# A Minibinder Against RlpA: Nonpolar Patches Among Arginines

The site on the probable endolytic peptidoglycan transglycosylase RlpA posed a mixed chemical problem. A binder had to cover valines, leucines and a tryptophan while accommodating the polar backbone of a strand and several charged arginines.

Target sequence: MAEYRVNGVTYRVLDTSYGYEETGMASWYGEQFHGRPTSSMEPFDMNGVSAAHRSLPIPSWVRVTNLSNGRRLVVRVNDRGPFADTDRRIIDLSYGAAVLLGMVEEGVTQVRIEAVEPWQTRTSGC

Starting 80-residue minibinder: SFSDLSKAEKEDPIRIIENNLRILRRDAYGIRHPEEADPEKLKNFGPDFDPNDPDQARDILDLLAIQIEDAEELLEDYRQ

Predicted structure:
């Protein structure tokens, strides 16, 4: 299992996103990070649809449901974080994702996140 | 609700959705035609992603299709 450290704290990366589900707080980040490399070295595009997560593999896809308004959006995890208020905040959204989920003005909102797996769109043998 | 939003408020999310649809569709085209794609963009799907492997290509195309469907539904909602 891969590990990394931020501010003296060790974080573990899951081997797979399969079956991942969590409810917690989402926040968003934007212009001050625009154009800077994410953890995957992809340049951050604040107007894209992406997210930062502490433990999901990169890349992973999650469906984010804003529990305050019911909006849903599939985002690609391409970065690590958040690293503040970690007992409550489970995901940081790009500005574009936050606009589409209707949570920019609120700044922080309760979400449910659920991994999206490629085989979910196929007929399985079972 | 979408009906409570002003035209100006709807127009900003519409621009974001339309731009993201353009990117998603270009990514999907690039996976189906990797010789025409920017190889740096293909690495966004994983450092070992091989679009010439039909199972890998199908998996990412299925994920992109989900994202495209989500974006199309949102766009329709904002335009009502």
């Amino acid at each position: 299992m891969a590990e990394y450290r931020v501010n003296g704290v060790t974080y573990r990366v899951l081997d797979t996103s399969y079956g991942y589900e969590e409810t917690g707080m989402a926040s968003w980040y934007g212009e001050q990070f625009h154009g800077r490399p994410t953890s995957s070295m992809e340049p951050f595009d604040m107007n894209g649809v992406s997210a930062a997560h502490r433990s999901l593999p990169i890349p992973s896809w999650v469906r984010v449901t804003n529990l305050s308004n019911g909006r849903r959006l599939v985002v690609r995890v391409n970065d690590r974080g958040p690293f503040a208020d970690t007992d409550r905040r489970i995901i940081d959204l790009s500005y574009g994702a936050a606009v589409l989920l209707g949570m920019v003005e609120e700044g922080v909102t309760q979400v449910r996140i659920e991994a999206v797996e490629p085989w979910q769109t196929r007929t399985s043998g079972c | 609700s979408f009906s409570d939003l002003s035209k100006a408020e709807k127009e900003d999310p519409i621009r974001i959705i339309e731009n993201n649809l353009r990117i998603l569709r270009r990514d999907a085209y690039g996976i189906r035609h990797p010789e025409e794609a920017d190889p740096e963009k293909l690495k966004n799907f994983g450092p070992d992603f091989d679009p010439n492997d039909p199972d890998q290509a199908r998996d990412i195309l299925d994920l992109l299709a989900i994202q495209i469907e989500d974006a199309e539904e949102l766009l329709e909602d904002y335009r009502q």

Every structure and binding outcome described here came from computation, and none was measured.

Initially, the binder's first helix lay against target Gly96, Val99 and Leu100, while its third helix ran from target Arg122 past Trp61 and Val74 to Arg71. Each step mutated the best design so far, called the reference, and was compared with it.

## The strand backbone

Due to the mutation of aspartate 70 to proline, the predicted interaction was severely undermined. Asp70, in the binder's third helix, had hydrogen-bonded to the backbone of target Val74, whereas proline only grazed target Arg72. The binder shifted, and its Tyr78 lost a hydrogen bond to target Arg71. Proline lacks both a polar side chain and an amide hydrogen, so it probably distorted the helix as well as removing an anchor. The starting design remained the reference.

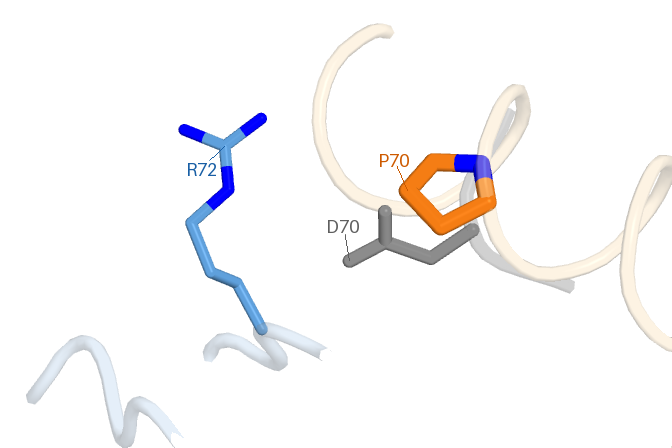
Aspartate 70 to proline near target Arg72, with the old binder laid onto the new pose, the old side chain gray, the new one orange and the target residue blue. These views use one predicted model apiece and draw its polar contacts as dashes; some don't hold up in repeat predictions, and the text doesn't count them.

## The target helix and neighboring strands

The next step combined aspartate 12 to lysine with asparagine 44 to lysine, and predicted affinity was raised. In the binder's first helix, Asp12 had scarcely reached target Tyr95; lysine hydrogen-bonded to it and lay against both Tyr95 and Val99. In a binder loop, Asn44 had touched target Glu42 and made a backbone hydrogen bond to Arg76, while Lys44 rested against Arg76 despite their like charges. Binder Asp62 also gained a salt bridge to target Arg122. The longer reach of Lys12 offered a plausible explanation, but neither mutation was tested alone. Both were carried forward.

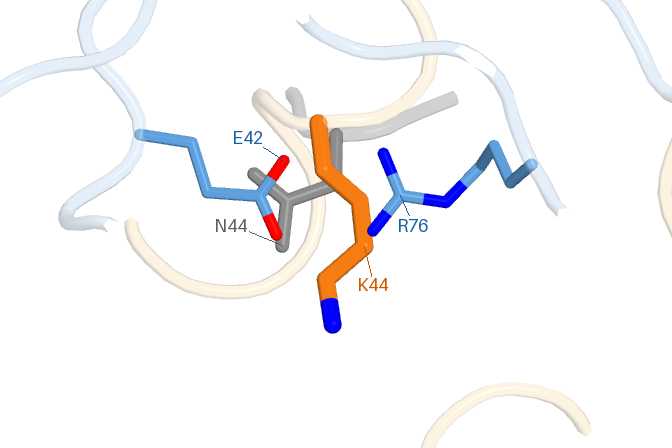
Asparagine 44 to lysine, with target Glu42 and Arg76.

For tyrosine 78 to phenylalanine, the computed verdict was neutral. Near the end of the binder's third helix, tyrosine had hydrogen-bonded to target Arg71 and the Leu100 backbone, while phenylalanine simply leaned on Arg71. The hydroxyl apparently added little net benefit, perhaps because water could satisfy the same partners. Tyrosine stayed.

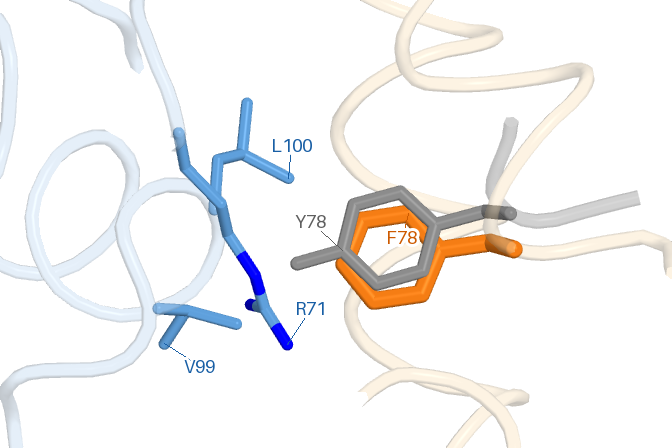
Tyrosine 78 to phenylalanine, with target Arg71, Val99 and Leu100.

The binder bearing alanine 71 to leucine was predicted to engage the target more tightly than the reference did. Alanine had made no lasting contact from the third helix, and leucine just reached target Leu73 and Leu100. Elsewhere, binder Asn20 gained hydrogen bonds to the backbone of target Asn47 and Val49, while binder Asp70 lost a salt bridge to target Arg63. Since leucine's own contacts were light, the benefit may have come from a resettling of the interface. Leu71 joined the reference.

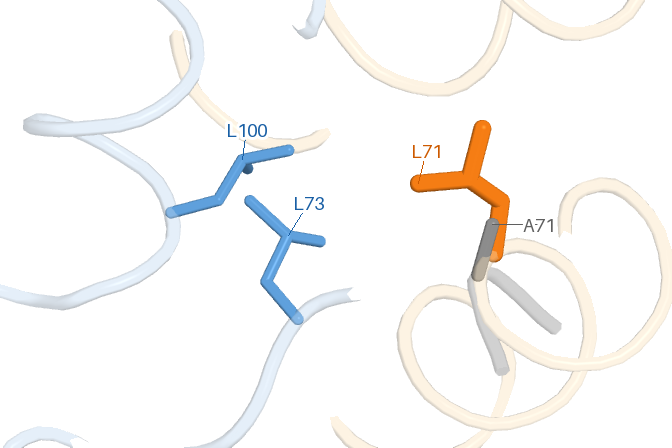
Alanine 71 to leucine, with target Leu73 and Leu100.

For the leucine 74 to phenylalanine variant, modelled affinity stayed level. One turn farther along the binder helix, leucine had touched target Leu100, and the ring reached Leu73 as well. The wider nonpolar contact brought no evident advantage, and leucine was retained.

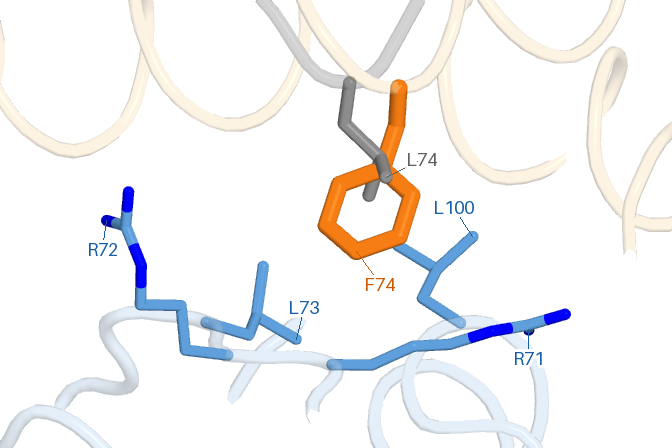
Leucine 74 to phenylalanine, with target Arg71, Arg72, Leu73 and Leu100.

The predicted effect of aspartate 70 to serine on binding was favorable. Serine preserved aspartate's contact with target Val74 and the hydrogen bond to its backbone, while binder Gln67 gained a bond to the backbone of target Val49. A small, neutral hydroxyl probably cost less to bury beside nonpolar side chains than a carboxylate did, and it still supplied the bond that proline could not. Ser70 was carried forward.

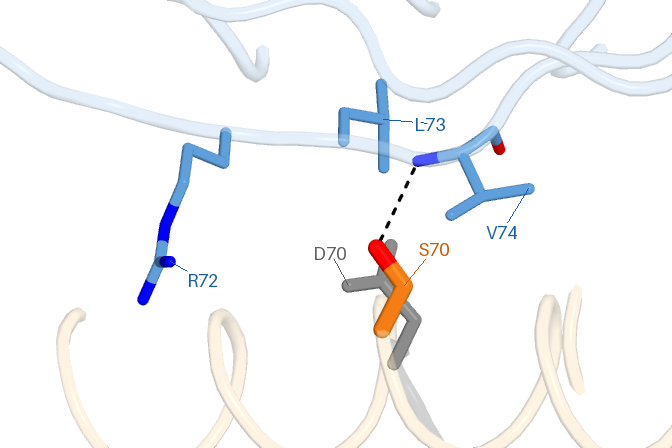
Aspartate 70 to serine, with target Arg72, Leu73 and Val74.

## Target Trp61 and the charged rim

With aspartate 59 changed to asparagine, the modelled interaction was undisturbed. Early in the binder's third helix, the amide kept the contact with target Pro118 but gave up the salt bridge to Arg122. That ion pair seemed dispensable, as surface ion pairs often are. The reference was unchanged.

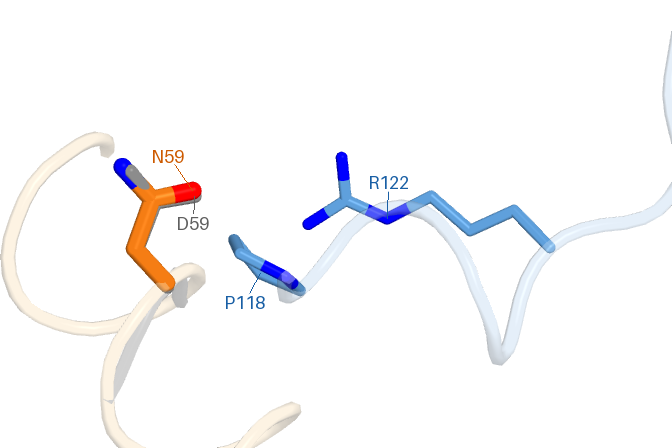
Aspartate 59 to asparagine, with target Pro118 and Arg122.

Glutamine 67 to glutamate neither raised nor lowered predicted affinity. From the middle of the binder's third helix, both side chains touched target Trp61 and Val74 and hydrogen-bonded to Trp61. Glutamate, having no amide donor, lost the bonds to the backbone of target Val49 and Val74. The contacts did not explain why this was tolerated. Glutamine stayed.

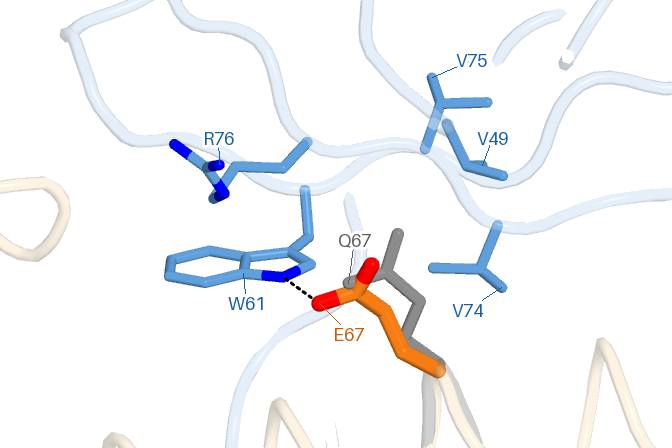
Glutamine 67 to glutamate, with target Val49, Trp61, Val74 and Arg76.

On proline 13 to glycine together with phenylalanine 45 to tyrosine, the computed verdict was neutral. Binder Pro13 had rested on target Val99, whereas glycine merely brushed Leu100. In the binder loop, Tyr45 kept phenylalanine's contact with target Trp61 and added Arg76. A loss and a gain might have cancelled, or both might have been unimportant. Neither mutation was kept.

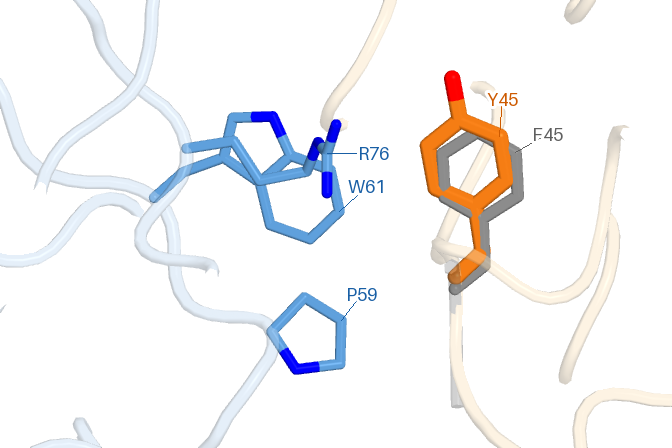
Phenylalanine 45 to tyrosine, with target Pro59, Trp61 and Arg76.

The binder bearing lysine 44 to arginine was expected to hold the target as tightly as the reference did. Either loop residue lay against target Glu42 and Arg76, setting a positive charge near both an acid and a base. With the chemistry so little altered, lysine remained.

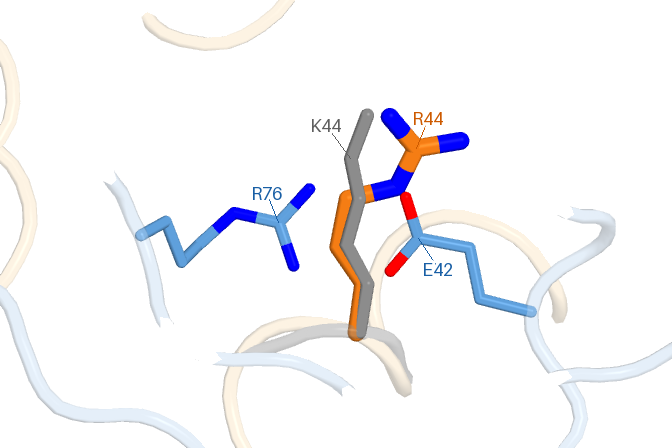
Lysine 44 to arginine, with target Glu42 and Arg76.

For the arginine 58 to tryptophan variant, predicted affinity held level. Arg58, in the binder's third helix, had sat against the like-charged target Arg122, and tryptophan met Gln120 instead. Any relief of repulsion may have been offset as binder Asp59 and Asp62 lost their salt bridges to Arg122. The mutation was set aside.

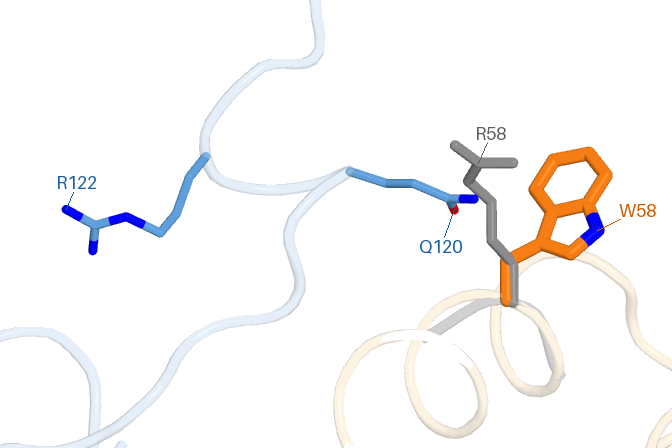
Arginine 58 to tryptophan, with target Gln120 and Arg122.

## Around target Leu100

The joint effect of leucine 64 to methionine and tyrosine 78 to tryptophan on computed binding was unfavorable. Binder residue 64 only skimmed target Trp61 in either form. Binder Trp78 lay against target Arg71 but lost tyrosine's hydrogen bonds to that residue and to the backbone of Val99 and Leu100. Because phenylalanine had been tolerated in an earlier reference, indole bulk seemed a likelier cause than the missing hydroxyl, although methionine could not be excluded. Both mutations were dropped.

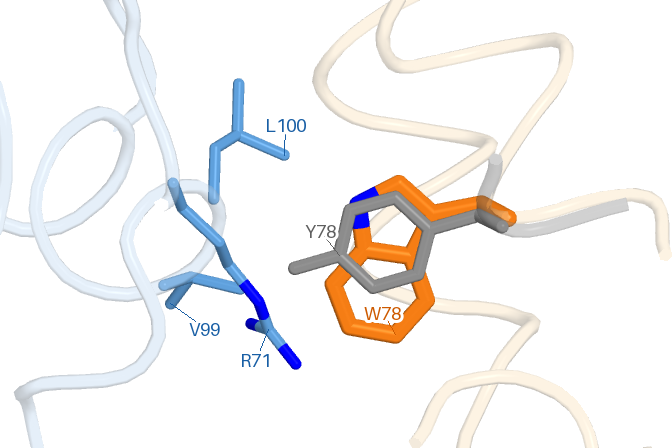
Tyrosine 78 to tryptophan, with target Arg71, Val99 and Leu100.

Leucine 74 to valine left the predicted interaction undisturbed. Binder Leu74 had by now settled against target Leu73; valine touched Leu100 instead, and binder Leu71 lost its contact with Leu73. Taken with the phenylalanine result, this suggested room for nonpolar side chains of several sizes. Leucine stayed.

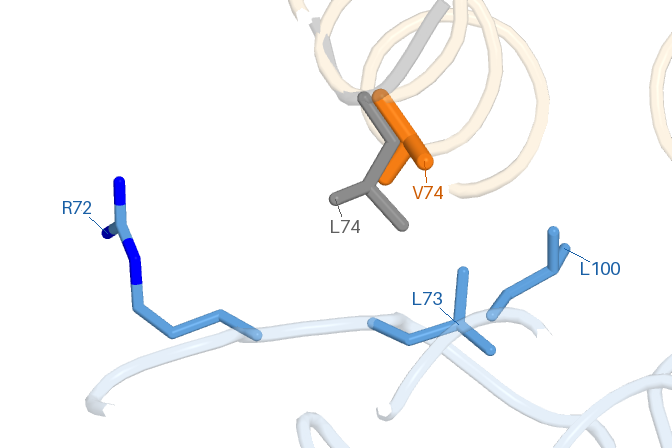
Leucine 74 to valine, with target Arg72, Leu73 and Leu100.

## The central strands and their flanks

Arginine 22 to lysine was paired with glutamine 67 to glutamate, and modelled affinity was neither raised nor lowered. Residue 22, in the binder's first helix, had no persistent target partner in either form. Binder Glu67 again kept the hydrogen bond to target Trp61 and lost those to the backbone, this time also losing contact with Val74. The reference stood.

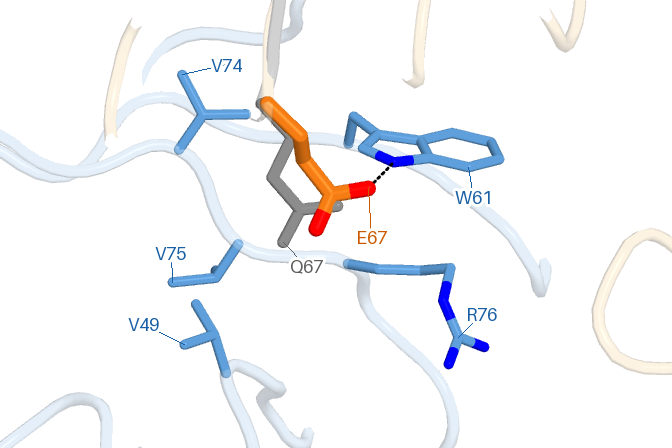
Glutamine 67 to glutamate, with target Val49, Trp61, Val74 and Arg76.

For aspartate 62 to serine with leucine 63 to phenylalanine, the predicted verdict was neutral. Binder Ser62 still touched target Pro118 but could not form the salt bridge to Arg122, with which binder Arg58 and Asp59 also lost contact. Binder Phe63 covered target Trp61, Val116, Glu117 and Pro118 just as leucine had, suggesting that leucine was already large enough. Neither mutation was adopted.

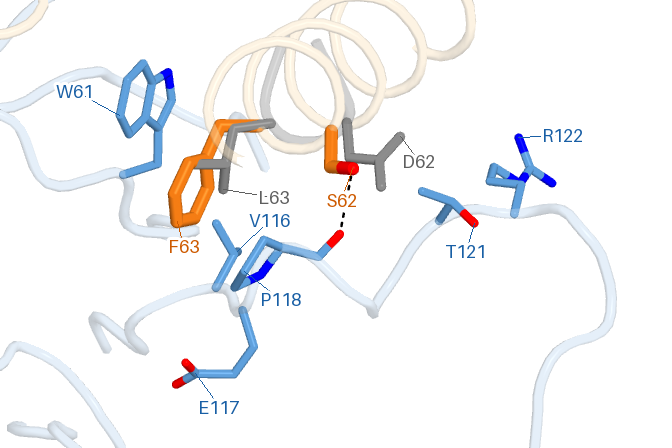
Leucine 63 to phenylalanine and aspartate 62 to serine, with target Trp61, Val116, Pro118 and Arg122.

The binder bearing proline 13 to glycine alone was computed to engage the target about as tightly as the reference did. Proline's contact with target Val99 gave way to a faint touch on Leu100, and binder Tyr78 lost its bonds to the backbone of both. These contacts appeared expendable, making a large hidden benefit from the earlier Tyr45 unlikely. Proline was retained.

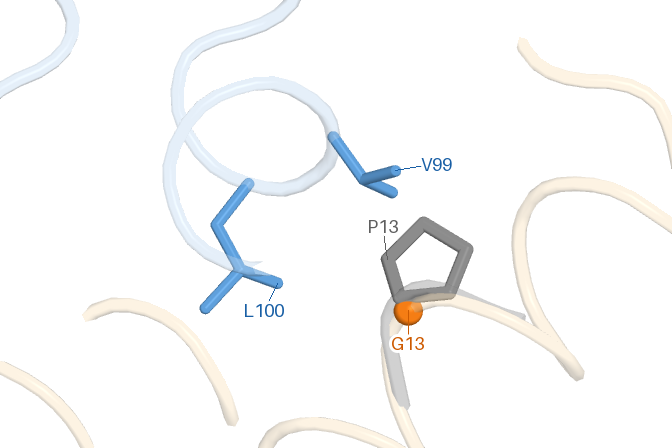
Proline 13 to glycine, with target Val99 and Leu100.

## The whole interface

The best design carried aspartate 12 to lysine, asparagine 44 to lysine, aspartate 70 to serine and alanine 71 to leucine. It was predicted to bind far better than the start, with a confidently modelled interface.

Final sequence: SFSDLSKAEKEKPIRIIENNLRILRRDAYGIRHPEEADPEKLKKFGPDFDPNDPDQARDILDLLAIQIESLEELLEDYRQ

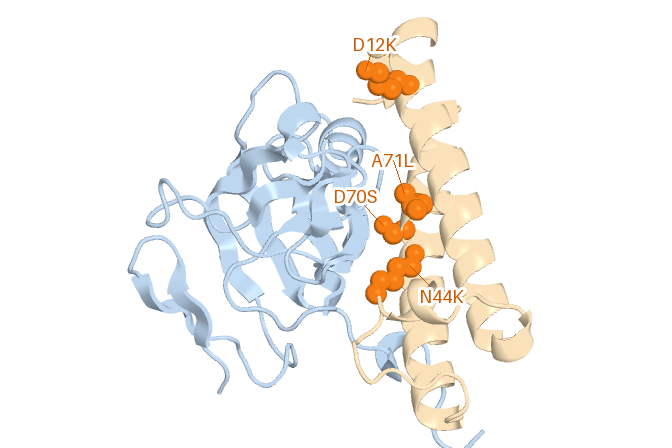
The final complex, with the target pale blue, the binder pale orange and side chains that differ from the start as orange spheres.

The predictions favored a small, neutral hydrogen-bonding residue at binder position 70, facing the backbone of target Val74, and leucine over alanine at 71, beside target Leu73. They also favored lysines at binder positions 12 and 44, judged only as a pair. Around these, binder Ile16 and Ile17 covered the target helix at Leu100, binder Phe45, Ile60 and Leu63 gathered around target Trp61, and binder Asn20 and Gln67 bonded to target backbone, though most of these were never varied alone.

Binder position 74 accepted several nonpolar shapes, and salt bridges to target Arg122 appeared optional. The predictions argued strongly against proline at binder position 70, and also against tryptophan at 78 combined with methionine at 64.